Interviewer: Which surface of the target, an RGS domain-containing protein, does this antibody Fv cover?

Target: MESENSLEVPERSGRPTPHEAQEWGRSLEALLSHHNGIQAFRSFLRSEFSEENIEFWVACQDYRATKSAAKVVPKARKIYSEYISIQAPKEINLDSQTREAITHSLAHPTMCCFNAAQRRVYSLMEKDSYPRFLKSQMYQDLIGSGQR

Starting design: VH: DVQLQESGPSLVKPSQTLSLTCSVTGDSVGSGLWSWIRKFPGNRLEYMGYVKSTGKTHYNPSLKSRISITRDTSKNQYYLDLNSVTTEDTATYYCANTQLGYWGQGTLVTVSA VL: DIVLTQSPATLSVTPGNSVSLSCRASQSVRNYLHWYQQKSHESPRLLIKYASTLESGIPSRFRGRGRGTRFRLSINSVETEDFGMYFCQQSETRTTTFGGGTKLEIK

Predicted starting complex, target first:
Amino acid sequence: MESENSLEVPERSGRPTPHEAQEWGRSLEALLSHHNGIQAFRSFLRSEFSEENIEFWVACQDYRATKSAAKVVPKARKIYSEYISIQAPKEINLDSQTREAITHSLAHPTMCCFNAAQRRVYSLMEKDSYPRFLKSQMYQDLIGSGQR
Amino acid sequence: DVQLQESGPSLVKPSQTLSLTCSVTGDSVGSGLWSWIRKFPGNRLEYMGYVKSTGKTHYNPSLKSRISITRDTSKNQYYLDLNSVTTEDTATYYCANTQLGYWGQGTLVTVSA
Amino acid sequence: DIVLTQSPATLSVTPGNSVSLSCRASQSVRNYLHWYQQKSHESPRLLIKYASTLESGIPSRFRGRGRGTRFRLSINSVETEDFGMYFCQQSETRTTTFGGGTKLEIK
């Protein structure tokens, strides 16, 4: 039986509902589990010139999901040159010991070689940027506005 | 309310280091992004650089070899050092958190023999 | 550096009339363009952020528009407190830059 209620009532794709945005307030994990959450947080970090943190975190997620063995070494070297190397264009905040461990692994990178760095960046975002994001006008607008 | 207040000398001789302090109340300099901006005679604004919550800095390339921005979170202050000044560095200096729209009152620094 | 060119340099207006100020960027700054007002002996005051977002506490007679390289600030029904300097600022790059300003003065 076809229903007259099958007429399309569009949801605005690509724009989070206030309920979705409110769920991001529960934890950084919740924020980063959604594409829209990642994009909102990236925009906030951009306003503080700190987008390298979320970009590195996403790159590490992509690296661990790499299925082609031929792509592992190129991806690892690209992440290193972009985020890890001293004076890299998007250098993340790492101690020398963590950077050195990654450097030594570049000849034969494992799927976990960036895990310590990724946890360090996650902790930085969780303790520093994420609380400010929740107080930001950007986030307050998202939780106060609905899908229209 | 967030307030920023510049302090330091109003007169500096050529070749010396200009040193300014920004005192912040109502927010922490250990969080966010804190900048120095100057306004030359003739109303031209120049962004000088910033220090982030991690302590990482960025400097305008035109100033890179001469500028240092630092902070002391225990005093809730951040600082500008500009080395080897000339009369062309005469300007009103502002500390600011431009992302949030907070600016100090500005302090005029004159570089003159 | 991204150069921001503001025009006109001076704009004379009778209170109650509307005006529009221009800011043109030498390359795209997307929507990372902000507008400030600065009156004599005062610090800059943020009016509009991200091209079109009105800052809290700023009267609704101020409106920002634009994206990419062309931006405008509109003031509907100019009031006497609106006279002063207006600057645009881009934050697309870490070395942010400012326009040369537009002076809004009474006609």
């Amino acid at each position: 039986m076809e229903s007259e209620n099958s007429l399309e009532v569009p949801e605005r794709s690509g724009r989070p509902t206030p309920h979705e945005a409110q769920e991001w307030g529960r934890s950084l994990e919740a924020l980063l589990s959604h594409h829209n959450g990642i994009q909102a947080f990236r925009s906030f970090l951009r306003s503080e010139f700190s987008e390298e943190n979320i970009e590195f975190w996403v790159a590490c997620q992509d690296y661990r999901a790499t299925k082609s063995a031929a792509k592992v070494v190129p991806k690892a070297r690209k992440i290193y040159s972009e985020y890890i190397s001293i004076q890299a264009p998007k250098e993340i905040n790492l101690d020398s010991q963590t950077r050195e461990a990654i450097t030594h692994s570049l000849a034969h990178p494992t799927m976990c070689c960036f895990n310590a760095a990724q946890r360090r960046v996650y902790s930085l975002m969780e303790k520093d940027s994420y609380p400010r994001f929740l107080k930001s006008q950007m986030y307050q607008d998202l939780i106060g506005s609905g899908q229209r | 309310d967030v307030q920023l207040q510049e302090s330091g000398p109003s007169l500096v001789k050529p070749s010396q280091t200009l040193s300014l302090t920004c005192s912040v109340t109502g927010d922490s300099v250990g969080s966010g992004l804190w900048s120095w901006i100057r306004k030359f005679p003739g109303n031209r604004l120049e962004y000088m650089g910033y220090v982030k919550s991690t302590g990482k800095t960025h400097y305008n390339p035109s100033l890179k070899s001469r500028i240092s921005i630092t902070r002391d979170t225990s005093k809730n202050q951040y600082y500008l050092d500009l080395n080897s000044v000339t009369t062309e560095d005469t300007a009103t200096y502002y500390c600011a958190n431009t992302q949030l729209g907070y600016w100090g009152q500005g302090t005029l620094v004159t570089v003159s023999a | 550096d991204i150069v921001l060119t503001q025009s006109p340099a001076t704009l004379s207006v009778t209170p109650g009339n509307s005006v529009s100020l221009s800011c043109r960027a030498s390359q795209s700054v997307r929507n990372y363009l902000h507008w400030y007002q600065q009156k004599s002996h005062e610090s800059p005051r943020l009016l509009i952020k991200y091209a079109s977002t009105l800052e809290s506490g700023i009267p609704s007679r101020f409106r920002g528009r634009g994206r990419g390289t062309r931006f405008r600030l509109s003031i509907n029904s100019v009031e006497t407190e609106d006279f002063g300097m207006y600057f645009c600022q881009q934050s697309e790059t870490r070395t942010t830059t400012f326009g040369g300003g537009t002076k809004l003065e009474i006609k």

Designer: It covers neighbouring helices and loops, where target Phe49 lies among polar and charged residues, including Arg46, Glu48, Ser50, Glu52 and Asp128. Numbering is sequential along each chain, with no antibody scheme applied. All structures and binding outcomes here are computed predictions, not measurements.

Interviewer: The first round combines heavy-chain S31R and G101K with light-chain E92D. What do the original residues touch, and what happens?

Designer: Heavy-chain Ser31 in CDR-H1 rests against target Arg132 and hydrogen-bonds to it, while Gly101 in CDR-H3 has no steady contact. Light-chain Glu92 in CDR-L3 holds target Arg46 through a salt bridge and a backbone hydrogen bond.

The trio comes out ahead in the prediction and becomes the parent sequence, on which further mutations are made. Light-chain Asp92 keeps both links. The pose shifts: heavy-chain Arg31 and Gly32 meet target Asp128, and heavy-chain Lys56 and Thr98 reach target Glu91 and Glu48 respectively, though some packing elsewhere is lost. No single mutation can take the credit.

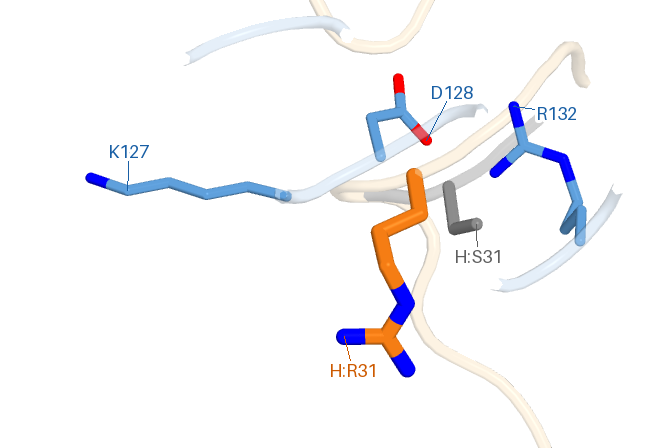
Heavy-chain S31R, with the old side chain gray, the new one orange, and target Lys127, Asp128 and Arg132 blue. Here and below, any dashes link polar atoms that lie close in one sampled model; the discussion ignores those that don't recur across predictions.

Interviewer: What about light-chain S91N?

Designer: This CDR-L3 serine only grazes target Phe49. The mutation comes out behind in the prediction and is dropped. Asparagine grazes the same residue, so the contacts don't explain the result.

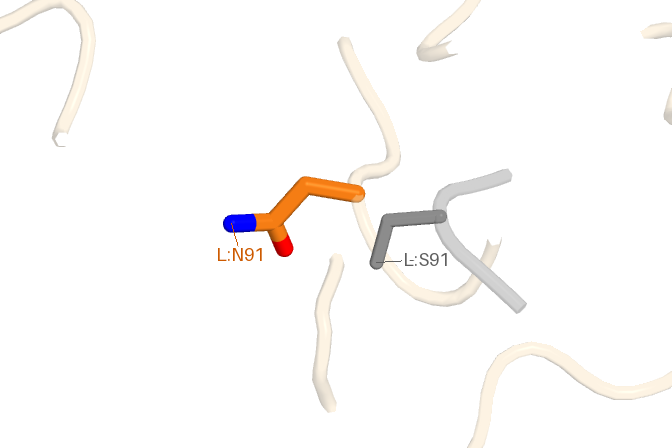
Light-chain S91N, with no target residue near enough to draw.

Interviewer: How does heavy-chain T54L fare?

Designer: The threonine, in CDR-H2, lies against target Asn93 and Leu124. The prediction puts leucine behind, so threonine stays. Leucine keeps touching Asn93 and adds a backbone hydrogen bond there, but leaves Leu124. That hydrophobic contact may matter more than the added bond.

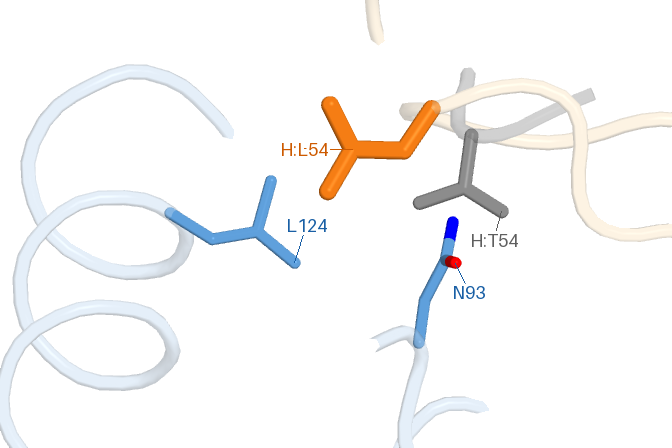
Heavy-chain T54L beside target Asn93 and Leu124.

Interviewer: And heavy-chain Y50L, in the same loop?

Designer: The tyrosine just brushes target Phe49. Leucine comes out behind the parent sequence and is set aside. Both it and heavy-chain His58 pack against Phe49, but two binder residues lose hydrogen bonds: heavy-chain Lys52 to target Ser50, and light-chain Arg94 to the Phe49 backbone. The extra packing, even with a new salt bridge from Arg94 to target Glu51, apparently fails to compensate.

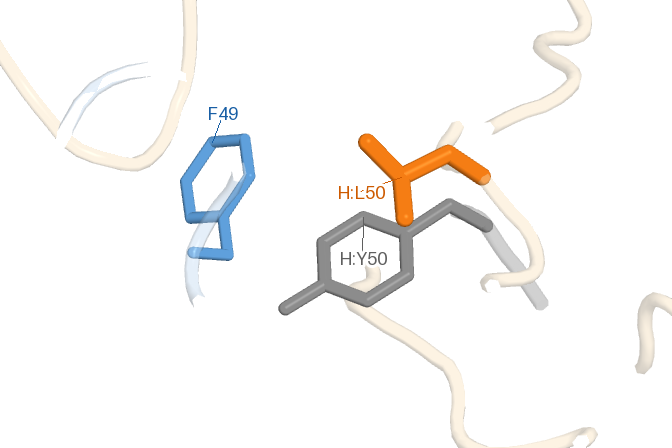
Heavy-chain Y50L beside target Phe49.

Interviewer: What happens with heavy-chain K52N and Q99Y together?

Designer: Lys52 in CDR-H2 hydrogen-bonds to target Ser50 and the Phe49 backbone, and forms a salt bridge with target Glu52. Gln99 in CDR-H3 hardly reaches target Glu48. This pair comes out far behind in the prediction and is discarded. The antibody has no reliable placement, so new contacts can't be read. Losing lysine's reach and charge is a plausible cause, but the tyrosine could also contribute.

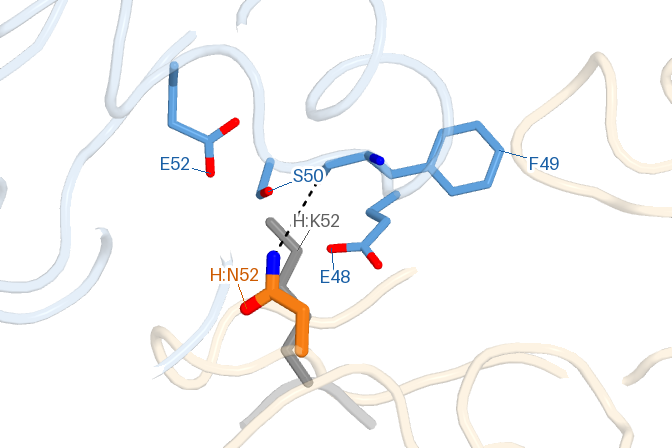
Heavy-chain K52N with target Glu48, Phe49, Ser50 and Glu52.

Interviewer: What does heavy-chain T98L do?

Designer: This CDR-H3 threonine sits against target Glu48. Leucine comes out ahead in the prediction and joins the parent sequence. The pose shifts, and the new side chain touches target Phe49 as well as Glu48. A longer, nonpolar side chain probably suits the aromatic ring better.

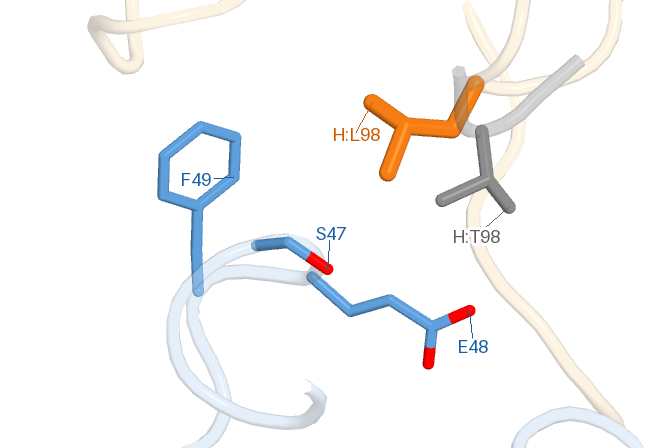
Heavy-chain T98L with target Ser47, Glu48 and Phe49.

Interviewer: And light-chain R94W?

Designer: In the current parent sequence, this CDR-L3 arginine leans on target Phe49. Tryptophan lands far behind in the prediction, and arginine stays. How the variant would dock is uncertain. Perhaps a broad, rigid ring can't fit where the flexible, charged side chain does.

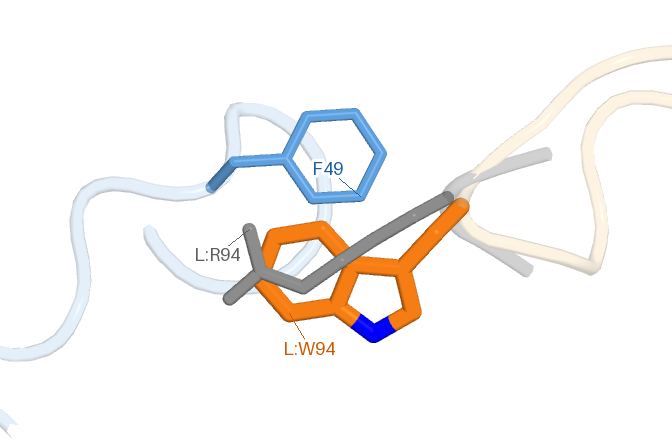
Light-chain R94W beside target Phe49.

Interviewer: How about the round pairing heavy-chain G32H with light-chain R30V?

Designer: Gly32 in CDR-H1 makes a backbone hydrogen bond to target Asp128. Arg30 in CDR-L1 sits near target Arg46, another positive charge. Together the mutations come out far behind, and neither is kept. No trustworthy pose emerges. Valine should relieve the charge repulsion, so I suspect histidine crowds the space glycine leaves open, but this round can't separate them.

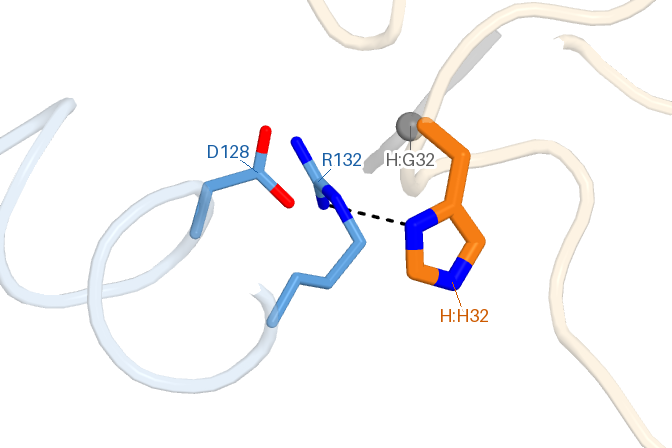
Heavy-chain G32H with target Asp128 and Arg132.

Interviewer: What follows from heavy-chain S53P?

Designer: The CDR-H2 serine hydrogen-bonds to target Asp128. The prediction places proline far behind, leaving the parent sequence unchanged. In a shifted pose, proline meets target Asn93. Heavy-chain Gly32, Leu33 and Lys52 lose their respective links to target Asp128, Glu48 and Ser50, and heavy-chain Asp27 approaches the like-charged Asp128. Proline can't donate a hydrogen bond and restricts the backbone, which may explain the disruption.

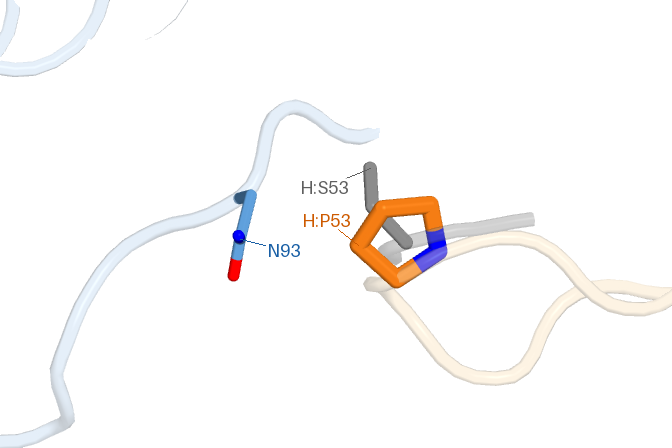
Heavy-chain S53P near target Asn93, with the old binder laid onto the new pose.

Interviewer: What about light-chain T96L?

Designer: At this stage, the CDR-L3 threonine makes no consistent target contact. With leucine, the design comes out ahead in the prediction and becomes the parent sequence. Leucine reaches target Phe49, probably adding hydrophobic cover around the ring.

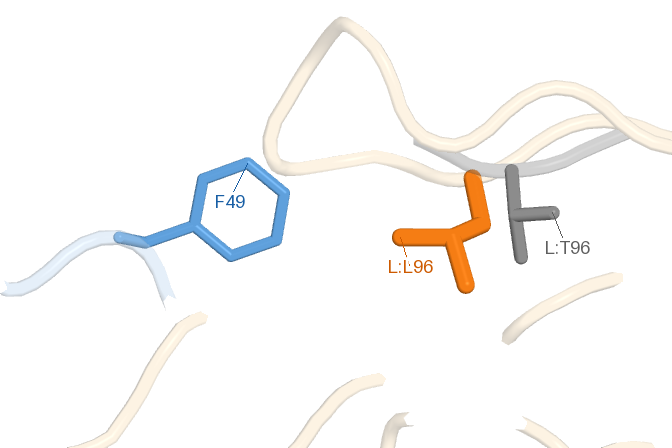
Light-chain T96L beside target Phe49.

Interviewer: And light-chain Y32F?

Designer: This CDR-L1 tyrosine rests on target Ser47. The two versions come out about level, so tyrosine remains. Phenylalanine keeps that contact and adds target Leu7, while light-chain Arg30 gains a salt bridge to target Glu8. The hydroxyl seems dispensable, and the added contacts bring no clear predicted benefit.

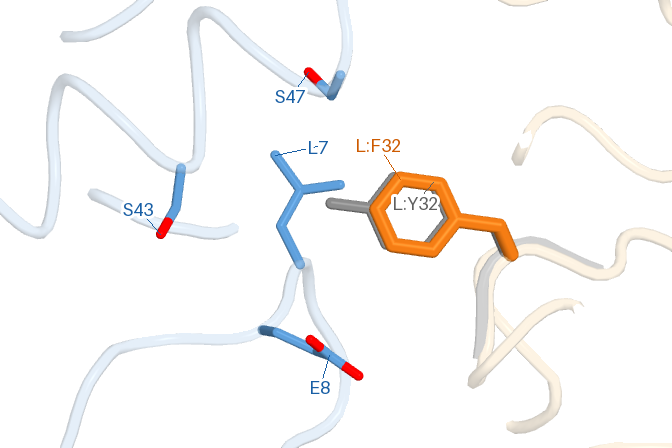
Light-chain Y32F with target Leu7, Glu8, Ser43 and Ser47.

Interviewer: How does heavy-chain L33F turn out?

Designer: The leucine, in CDR-H1, presses against target Glu48. Phenylalanine comes out far behind in the prediction and isn't adopted. It still touches Glu48, but heavy-chain Lys52 loses its hydrogen bond to target Ser50. The larger ring may disturb that neighbour, though the contacts only partly explain so large a setback.

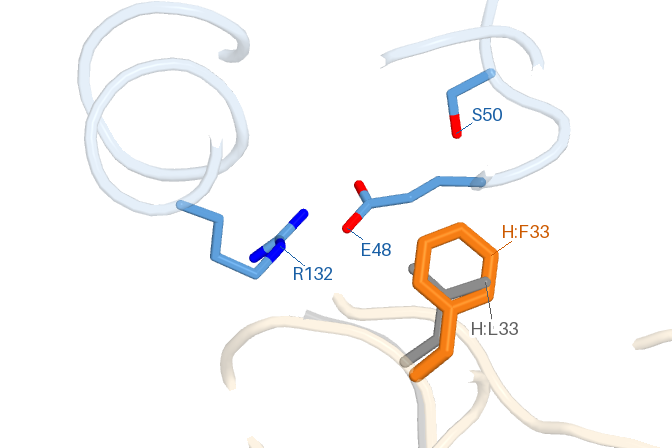
Heavy-chain L33F with target Glu48, Ser50 and Arg132.

Interviewer: What does light-chain S52N do?

Designer: This CDR-L2 serine has no stable partner on the target. The prediction is essentially a tie, and the parent sequence stands. Asparagine finds no partner either, which is probably why little changes.

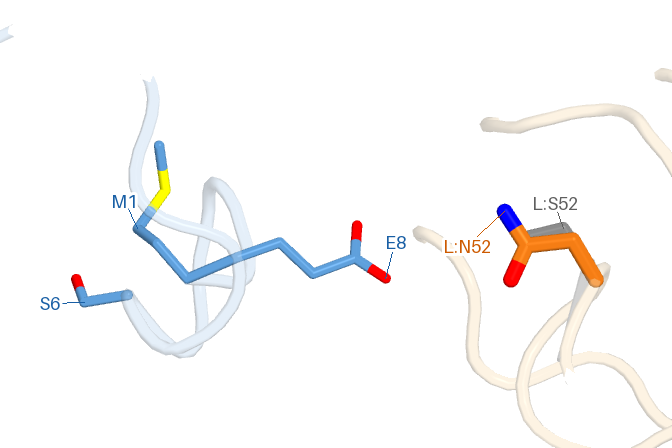
Light-chain S52N with target Met1, Ser6 and Glu8.

Interviewer: And heavy-chain L100P with light-chain K49S?

Designer: Leu100 in CDR-H3 has no steady target contact, and Lys49 in the light-chain framework skims target Gln137. The pair comes out ahead in the prediction, and both are kept. Neither new residue engages the target steadily, but heavy-chain Lys52 now packs against target Phe49. The benefit may be indirect, perhaps through loop shape, and can't be assigned to either mutation.

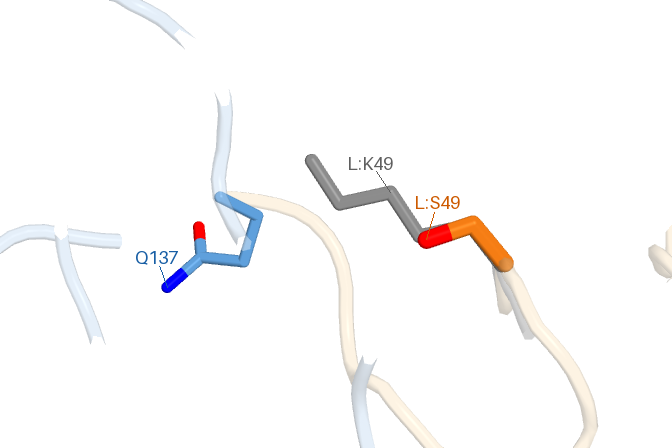
Light-chain K49S near target Gln137.

Interviewer: Which design is best overall?

Designer: The one carrying heavy-chain S31R, T98L, L100P and G101K, plus light-chain K49S, E92D and T96L. It comes out far ahead of the start, with a confidently predicted interface.

Final design: VH: DVQLQESGPSLVKPSQTLSLTCSVTGDSVGRGLWSWIRKFPGNRLEYMGYVKSTGKTHYNPSLKSRISITRDTSKNQYYLDLNSVTTEDTATYYCANLQPKYWGQGTLVTVSA VL: DIVLTQSPATLSVTPGNSVSLSCRASQSVRNYLHWYQQKSHESPRLLISYASTLESGIPSRFRGRGRGTRFRLSINSVETEDFGMYFCQQSDTRTLTFGGGTKLEIK

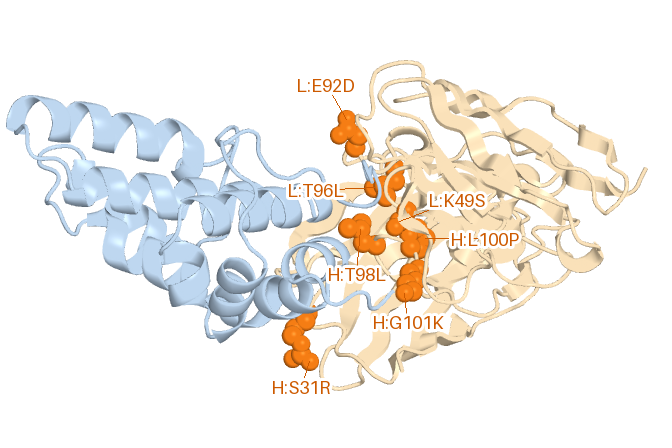
The final complex, with the target pale blue, the binder pale orange, and side chains that differ from the start as orange spheres.

Interviewer: So what does this target want from a binder?

Designer: The predictions favor hydrophobic cover around target Phe49, from leucines at heavy-chain 98 and light-chain 96, alongside heavy-chain Tyr50 and light-chain Arg94. They also favor keeping the surrounding polar links: heavy-chain Lys52 to target Ser50, Glu52 and the Phe49 backbone; small heavy-chain Gly32 and Ser53 to target Asp128; and an acidic light-chain 92 to target Arg46. Heavy-chain Thr54 is preferred over leucine beside target Leu124.

They argue against phenylalanine at heavy-chain 33, proline at heavy-chain 53, asparagine at light-chain 91 and tryptophan at light-chain 94. Extra packing on Phe49 appears to help predicted binding when it spares the nearby hydrogen bonds, especially the one from heavy-chain Lys52 to target Ser50.